The target is a bacterial DM2 domain-containing protein. Its site is a mostly helical surface where aromatic and other nonpolar side chains lie among lysines and arginines. The binder is a nanobody. All structures and effects on binding described here are computed rather than measured.

Target sequence: MAAKKKSRKSAAKKKGGAKRKPNAAFMKPMQPSAALGAVIGGNPMPRTEVTKKIWGYIKRNGLQDSKNRRMINADDKLKEVFGGKRQVSMFEMTKLVNKHLK

Starting nanobody: EVQLVESGGGVVQPGRSLRLSCAASGFNFSDFILHWVRQAPGKGLEWIGNILFEDETFYNPSLKSLVTISRDDSTNTLYLQMNSLRAEDTAIYYCARSFWFFGFESLPEDPEAYWGKGTLVTVSS

Predicted complex (target, then binder):
């Protein structure tokens, strides 16, 4: 159990005067692996685009589990991304997809 | 510059409903996953739920029957509808954006998440 409090760092302070942890790199394009590229395309793209494209793939191919919509049932292409697993949670999917980005 | 500004908080009587808003600028809602999180006095963060691309929503199971998340892409505004409010719903309510499919444990630790400054809701007679 984390007692971590999230501080605010927006509007009333704008930039807050002091530099918050700068992570400008979080939007940098990332290179998909061959396996991930088969699902979303092989061109470099930001992680936000990766997430959006994977969700689109899942919806187009009906891969959400009908009983638990947090679970994803892999087709053959996505199974390669999932390390051979046929079903993962959306949170497990995040970890697996991240391994396929450089 | 990226901004998330929550509004709609205030003092409300038990049993009433309240809708919170989160106005966004500097980015397009359709490119991110959007969350509501709250923090009651003396407590840790509690994830309420999120809304994904194409408006699919997921909720904290303990709150699912009490809340509804929606958004209006034409105004870049995220909403939280809360019903049958109780004293334990007193909290600071934050909106946040992320790019991954996060639940509670991951969102506070994500250095790439962006958080609003919160709006206080007090449920009191």
């Amino acid at each position: 159990m984390a007692a971590k409090k999230k501080s605010r760092k927006s509007a009333a302070k704008k930039k807050g005067g002091a530099k918050r942890k700068p992570n400008a790199a979080f939007m940098k394009p990332m290179q998909p692996s061959a396996a991930l590229g088969a699902v979303i395309g092989g061109n470099p793209m930001p992680r936000t685009e990766v997430t959006k494209k994977i969700w689109g793939y899942i919806k187009r191919n009906g891969l959400q589990d009908s009983k638990n919509r947090r679970m994803i049932n892999a087709d053959d292409k996505l199974k390669e991304v999932f390390g051979g697993k046929r079903q993962v949670s959306m949170f497990e999917m995040t970890k697996l997809v991240n391994k396929h980005l450089k | 510059e990226v901004q998330l500004v929550e509004s709609g908080g205030g003092v409300v009587q038990p049993g009433r409903s309240l809708r919170l808003s989160c106005a966004a600028s500097g980015f397009n809602f359709s490119d991110f996953i959007l969350h509501w999180v709250r923090q009651a006095p003396g407590k840790g963060l509690e994830w309420i739920g999120n809304i994904l691309f194409e408006d699919e929503t997921f909720y904290n199971p303990s709150l699912k029957s009490l809340v509804t998340i929606s958004r209006d892409d034409s105004t870049n505004t995220l909403y939280l509808q809360m019903n049958s409010l109780r004293a334990e719903d007193t909290a600071i309510y934050y909106c946040a954006r992320s790019f991954w499919f996060f639940g509670f444990e991951s969102l506070p630790e994500d250095p790439e998440a962006y958080w609003g400054k919160g709006t206080l809701v007090t449920v009191s007679s």

Residues are numbered sequentially along each chain. At the start, the binder's CDR2 loop gathers around target Trp55, while CDR3 lies against target Arg47, Thr48 and Thr51. Each trial is compared with the baseline, the best design so far, and its swaps are kept only if they improve on it.

## Trial 1: E56L+W100F

As a result of E56L+W100F, predicted affinity is lost. In the baseline, CDR2's Glu56 forms salt bridges with target Lys59 and Arg69, and CDR3's Trp100 rests on target Arg47 and Thr94. Leucine cannot make those bridges, but the variant has no reliable pose to examine.

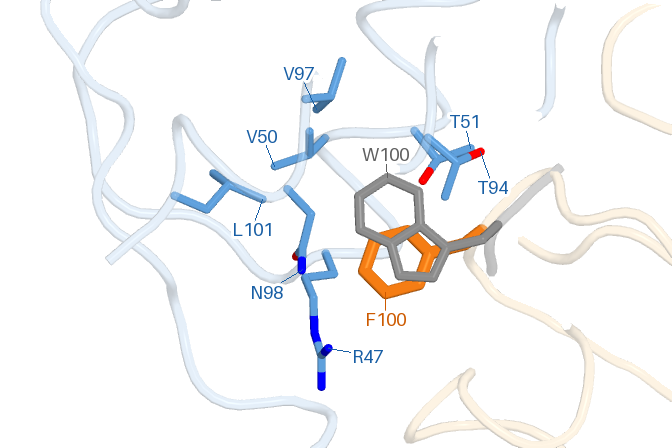
W100F laid onto the baseline pose near target Arg47 and Thr94, with the old side chain gray, the new one orange and target residues blue. Here and below, any dashes link polar atoms that lie close in one sampled model; the text goes by what most predictions agree on, which may be fewer bonds.

## Trial 2: F32N+E56Y

As far as binding goes, F32N+E56Y is predicted to be detrimental. It removes the CDR1 ring that meets target Thr48, along with the negative charge facing target Lys59 and Arg69. Either loss could matter, and the variant's placement is uncertain.

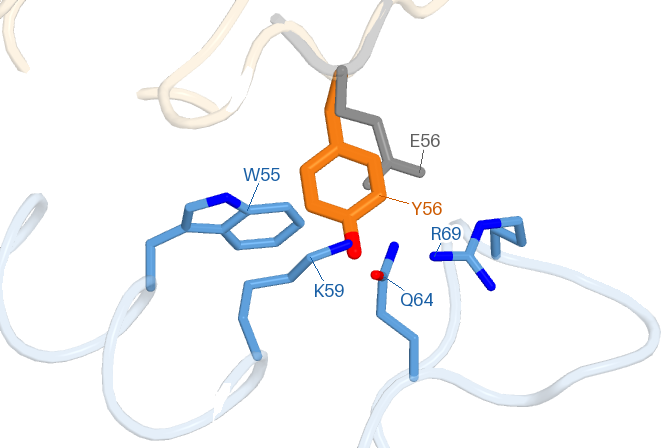
E56Y laid onto the baseline pose, with target Trp55, Lys59, Gln64 and Arg69.

## Trial 3: L52Y+F99M

The L52Y+F99M form is expected to grip the target less tightly. CDR2's Leu52 sits against target Trp55, and CDR3's Phe99 against target Arg47 and Thr48. Tyrosine may crowd the tryptophan, though without a trustworthy pose this remains a guess.

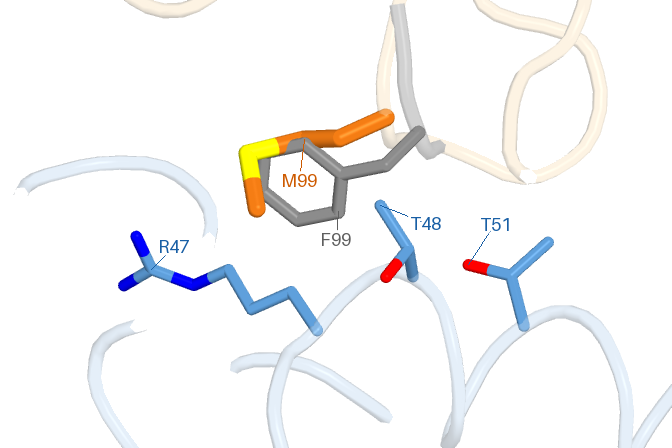
F99M beside target Arg47, Thr48 and Thr51.

## Trial 4: F53L+E109D

Computed against the baseline, F53L+E109D is negative for binding. CDR2's Phe53 covers target Thr51, Lys52 and Trp55, while CDR3's Glu109 reaches target Lys4. The smaller replacements may fall short of these partners, but no dependable pose emerges.

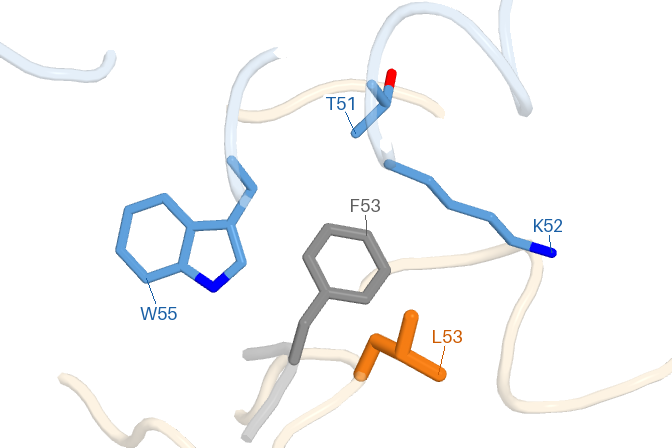
F53L beside target Thr51, Lys52 and Trp55.

## Trial 5: F58G

With F58G, modelled affinity drops. The ring of CDR2's Phe58 lies against target Arg69, Arg70 and Met90, and without it the binder cannot be placed with confidence. This lone swap suggests that the packing matters, although glycine may also loosen the backbone.

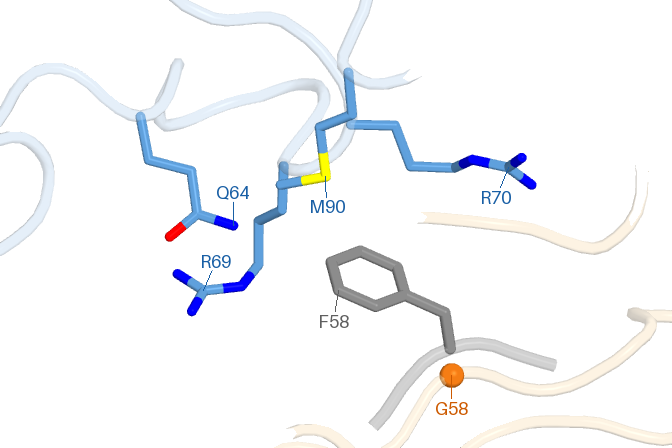
F58G with target Gln64, Arg69, Arg70 and Met90.

## Trial 6: P111A

For predicted binding, P111A is about neutral. CDR3's Pro111 only grazes target Asn23, and alanine only grazes target Phe26, as befits a position at the rim. The pose shifts and binder Phe101 gains a backbone hydrogen bond to target Thr94, but the baseline stands.

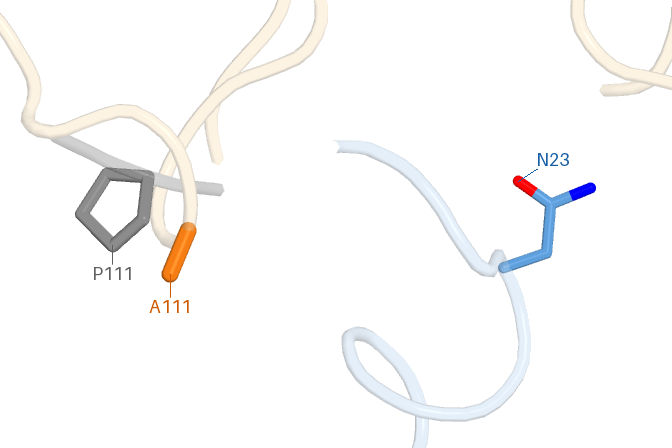
P111A near target Asn23.

## Trial 7: F99V

The F99V form is predicted to grip the target far more tightly, and it becomes the baseline. Valine keeps phenylalanine's contacts with target Arg47 and Thr48 and its backbone hydrogen bond to target Thr51. The binder resettles, bringing its Pro111 against target Arg47. A compact, branched side chain probably lets CDR3 seat better than a bulky ring does.

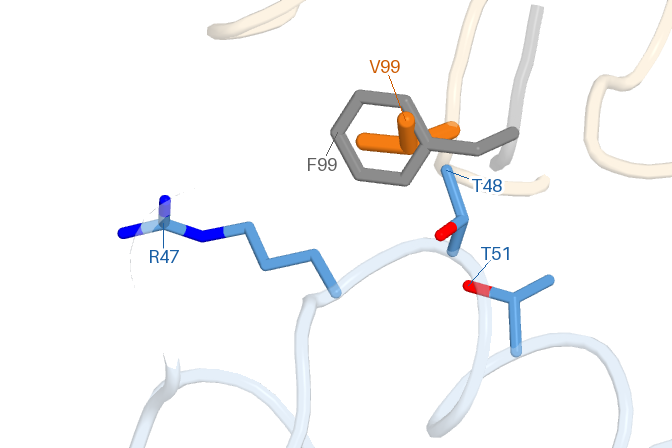
F99V beside target Arg47, Thr48 and Thr51.

## Trial 8: E54D+P111R

Against the baseline, E54D+P111R is computed as positive for binding, and both swaps carry forward. CDR2's Glu54 hardly meets target Lys59, whereas the shorter Asp54 forms a salt bridge with it and both contacts and hydrogen-bonds to target Trp55. Binder Arg111 gives up proline's contact with target Arg47, and other contacts come and go as the pose moves. Aspartate looks the likelier contributor, but it is not tested alone.

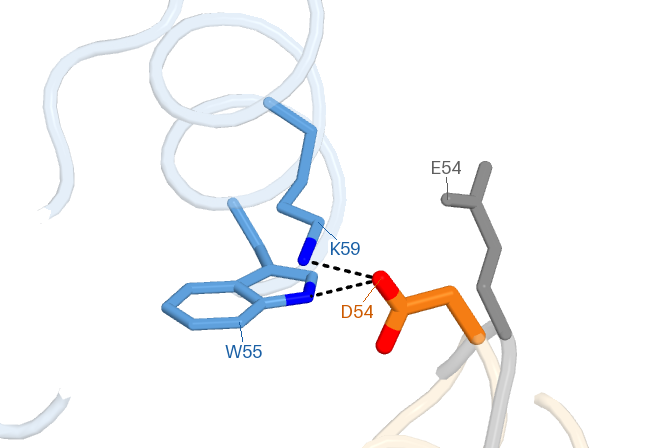
E54D with target Trp55 and Lys59, the old binder laid onto the new pose.

## Trial 9: L107I+R111H

As a result of L107I+R111H, predicted affinity falls. Neither residue at CDR3 position 107 holds a steady contact, and His111 merely brushes target Lys21. Binder Val2 leaves target Pro22, while binder Tyr59 gains a backbone hydrogen bond to target Arg70. These changes do not clearly explain the loss.

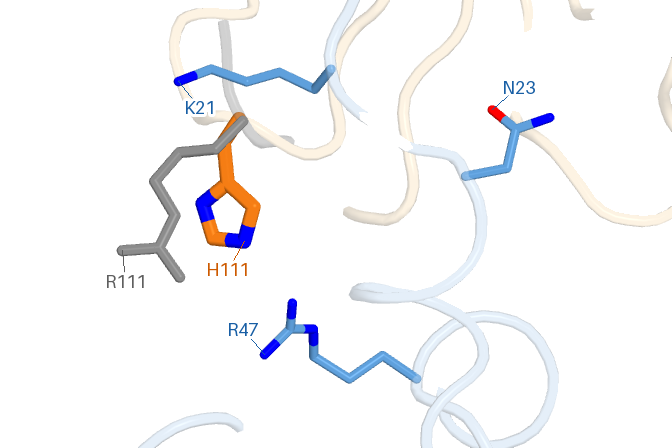
R111H near target Lys21, Asn23 and Arg47.

## Trial 10: F102Y+F104P

As far as modelled binding goes, F102Y+F104P is roughly neutral and is not kept. The two CDR3 positions trade roles: Tyr102 draws back from target Phe91 as Pro104 settles against it. One nonpolar contact may compensate for the other.

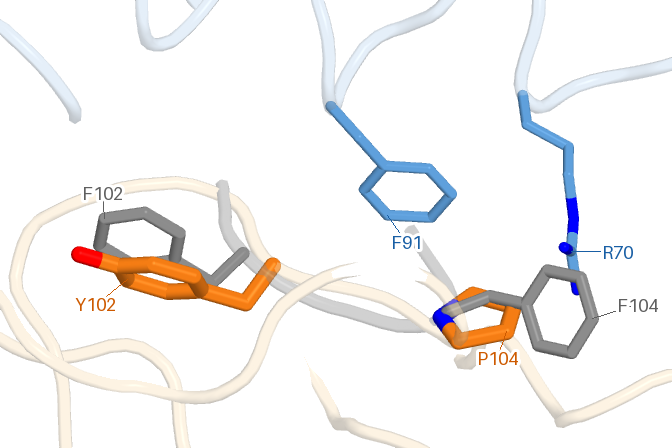
F102Y+F104P with target Arg70 and Phe91, the old binder laid onto the new pose.

## Trial 11: E56R+V99F

The E56R+V99F form is predicted to hold the target far less tightly. It restores the bulky ring at binder position 99 and puts a positive charge where Glu56 pairs with target Lys59 and Arg69. Crowding and repulsion are both plausible, though no credible pose confirms either.

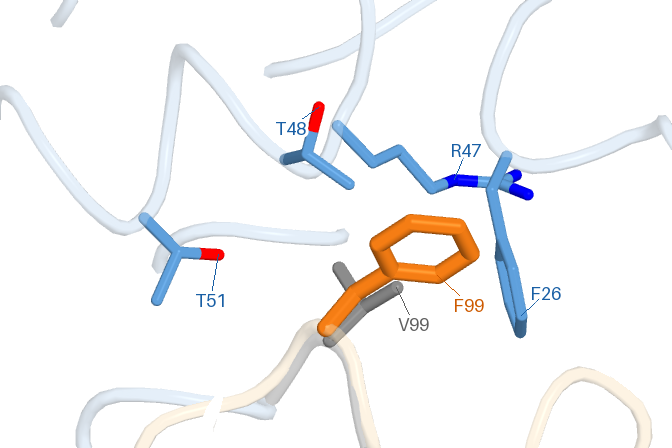
V99F laid onto the baseline pose, with target Phe26, Arg47, Thr48 and Thr51.

## Trial 12: D54A+R97Y

The computed outcome of D54A+R97Y is negative for binding. Alanine forfeits the salt bridge to target Lys59 and the hydrogen bond and packing with target Trp55. CDR3's Tyr97 gains contact with target Asn23 and Phe26, which apparently does not make up the difference.

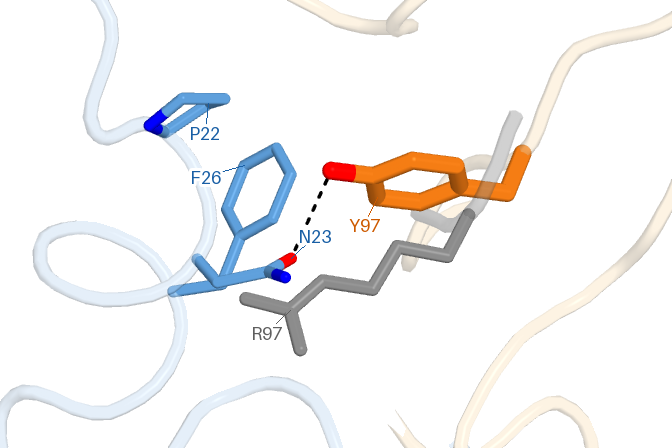
R97Y near target Pro22, Asn23 and Phe26.

## Trial 13: W100F+D110N

With W100F+D110N, a great deal of predicted affinity is lost. Binder Trp100 now touches target Arg47, Val50, Thr94, Val97, Asn98 and Leu101, of which phenylalanine keeps only Arg47 and Thr94. Binder position 110 has no lasting contact either way. Binder Glu105 and Ser106 also leave target Phe91, suggesting a wider disturbance of CDR3.

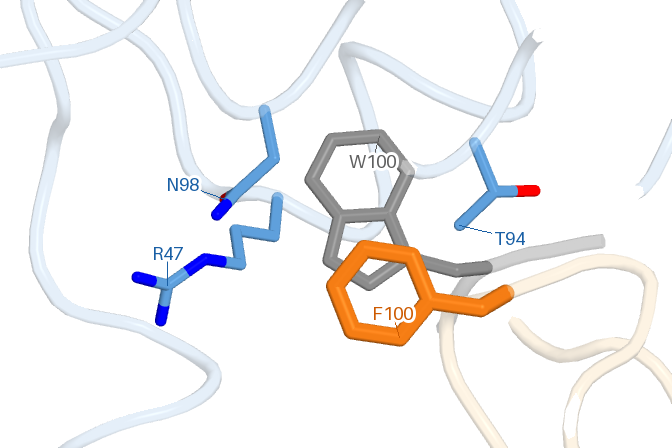
W100F with target Arg47, Thr94 and Asn98, the old binder laid onto the new pose.

## Trial 14: L52S+F53Y

For binding, L52S+F53Y is predicted to be strongly detrimental. The small, polar serine scarcely reaches target Trp55, and tyrosine loses that ring while staying on target Thr51 and Lys52. Uncovering the tryptophan is a likely cause, although CDR3 also loses contacts with target Phe91 and Met93.

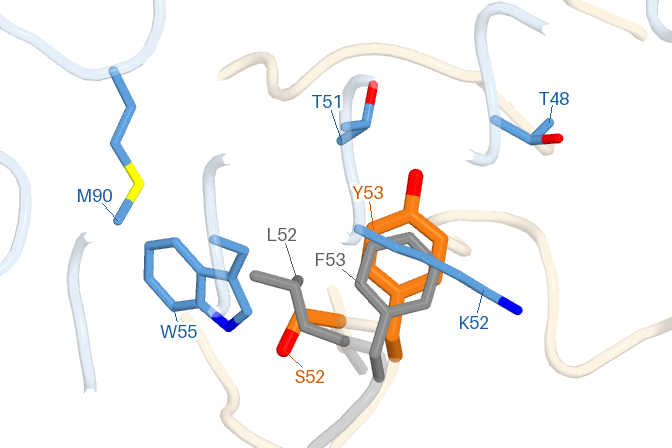
L52S+F53Y with target Thr51, Lys52 and Trp55.

## Trial 15: W100F+R111P

The W100F+R111P form is expected to grip less tightly. Phenylalanine again reaches only target Arg47 and Thr94, and the restored binder Pro111 makes no steady contact. The swaps cannot be separated, so the smaller footprint need not be the cause.

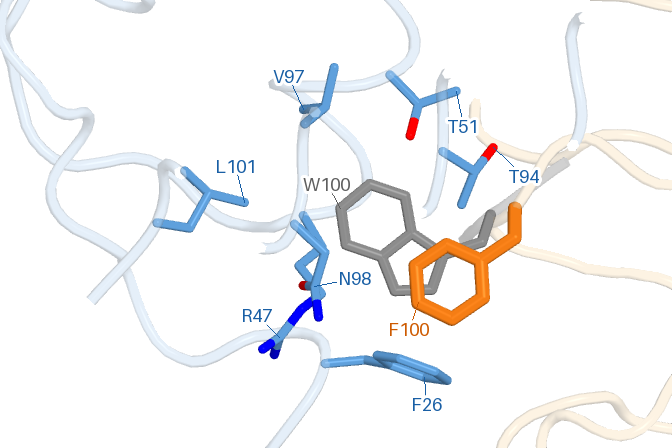
W100F among target Arg47, Thr94, Val97, Asn98 and Leu101.

## Trial 16: S106F+Y114S

Computed against the baseline, S106F+Y114S comes out negative for binding. In CDR3, Ser106 touches target Phe91, and Tyr114 hydrogen-bonds to the backbone of target Gly17 and Arg20. Neither replacement keeps a stable contact, which may account for the decline. Adding a ring near another ring does not guarantee stacking.

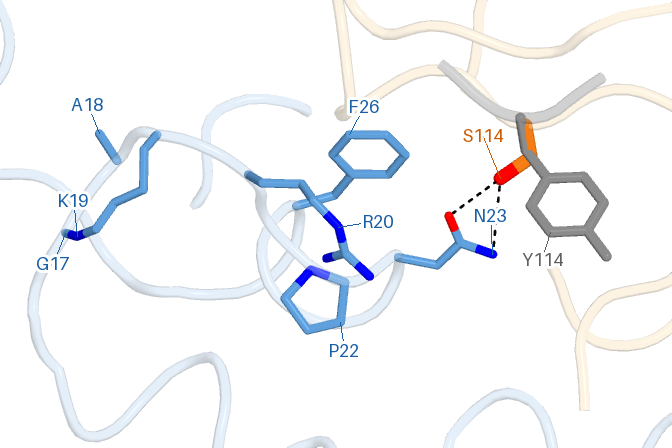
Y114S near target Gly17, Arg20 and Pro22.

## Trial 17: W100G+E109D

As a result of W100G+E109D, predicted affinity is gained, and both swaps join the baseline. Glycine sheds tryptophan's broad contacts and just skims target Thr94, while binder position 109 stays out of steady contact. The pose adjusts, bringing binder Asp31 against target Thr48. The contacts do not explain the gain. Glycine may allow a loop shape that neither aromatic residue permits, but its share is unknown.

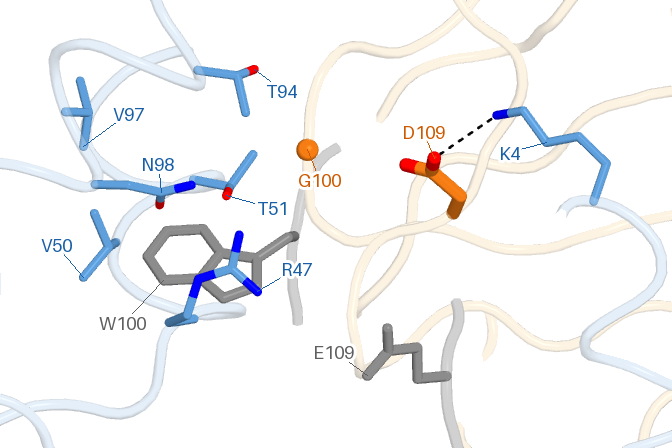
W100G+E109D with target Lys4, Arg47, Thr94 and Val97.

## Trial 18: F102Y

As far as predicted binding goes, F102Y is about neutral, leaving the baseline unchanged. Either CDR3 ring lies against target Phe91, so the added hydroxyl seems to offer little.

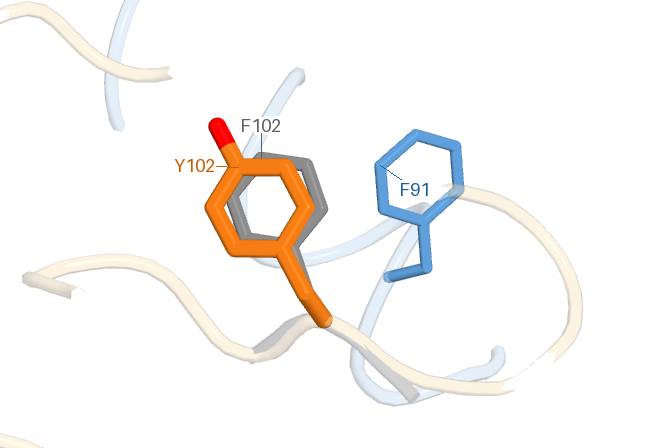
F102Y beside target Phe91.

## Trial 19: V99M

The V99M form is modelled to grip far less tightly. Methionine keeps valine's contacts and even adds target Phe26, but the pose shifts. Like phenylalanine, it may be too large for CDR3 to seat well, so more contact need not mean a better fit.

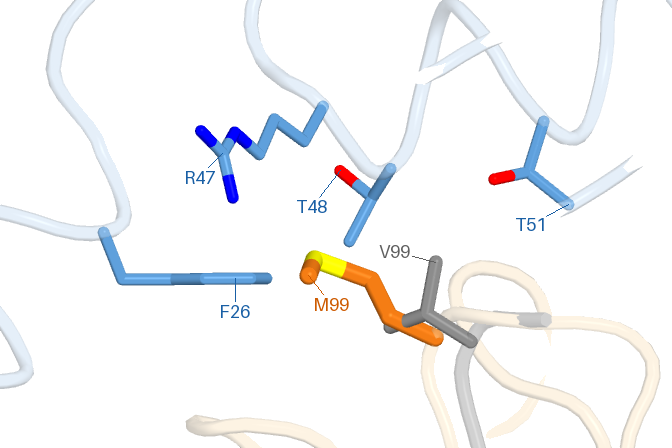
V99M with target Phe26, Arg47, Thr48 and Thr51.

## The resulting design

The best design is that of trial 17, carrying E54D+F99V+W100G+E109D+P111R. It is predicted to bind far better than the start, with a confidently modelled interface.

Final nanobody: EVQLVESGGGVVQPGRSLRLSCAASGFNFSDFILHWVRQAPGKGLEWIGNILFDDETFYNPSLKSLVTISRDDSTNTLYLQMNSLRAEDTAIYYCARSVGFFGFESLPDDREAYWGKGTLVTVSS

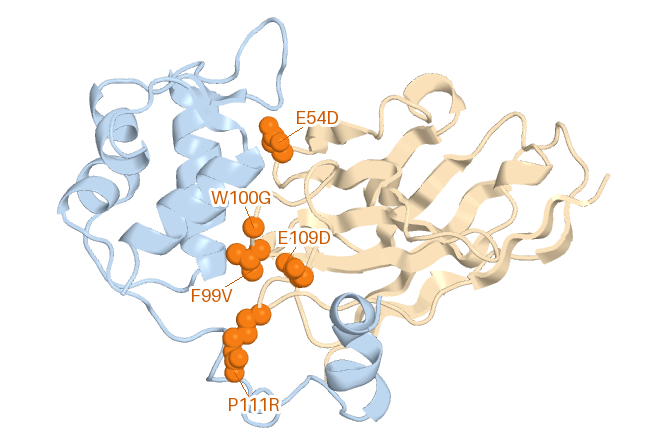
The final complex, with the target pale blue, the binder pale orange and side chains that differ from the start as orange spheres.

The predictions favor a CDR2 that combines nonpolar cover with negative charge. Binder Leu52, Phe53 and Phe58 surround target Trp55, joined by Phe101 from CDR3. Acidic binder residues answer the basic ones nearby: Asp54 pairs with target Lys59, Glu56 with target Lys59 and Arg69, Asp31 with target Lys52, and Asp110 and Glu112 with target Arg47.

In CDR3, the clearest preference is for compact valine at position 99. Either phenylalanine or tyrosine at 102 suits target Phe91. Binder Asp54, Gly100, Asp109 and Arg111 are favored only as members of paired swaps.

The predictions argue against phenylalanine or methionine at binder position 99 and glycine at 58. Less directly, because the swaps come in pairs, they discourage phenylalanine at 100, removing the acids at 54 and 56, and thinning the nonpolar cover over target Trp55.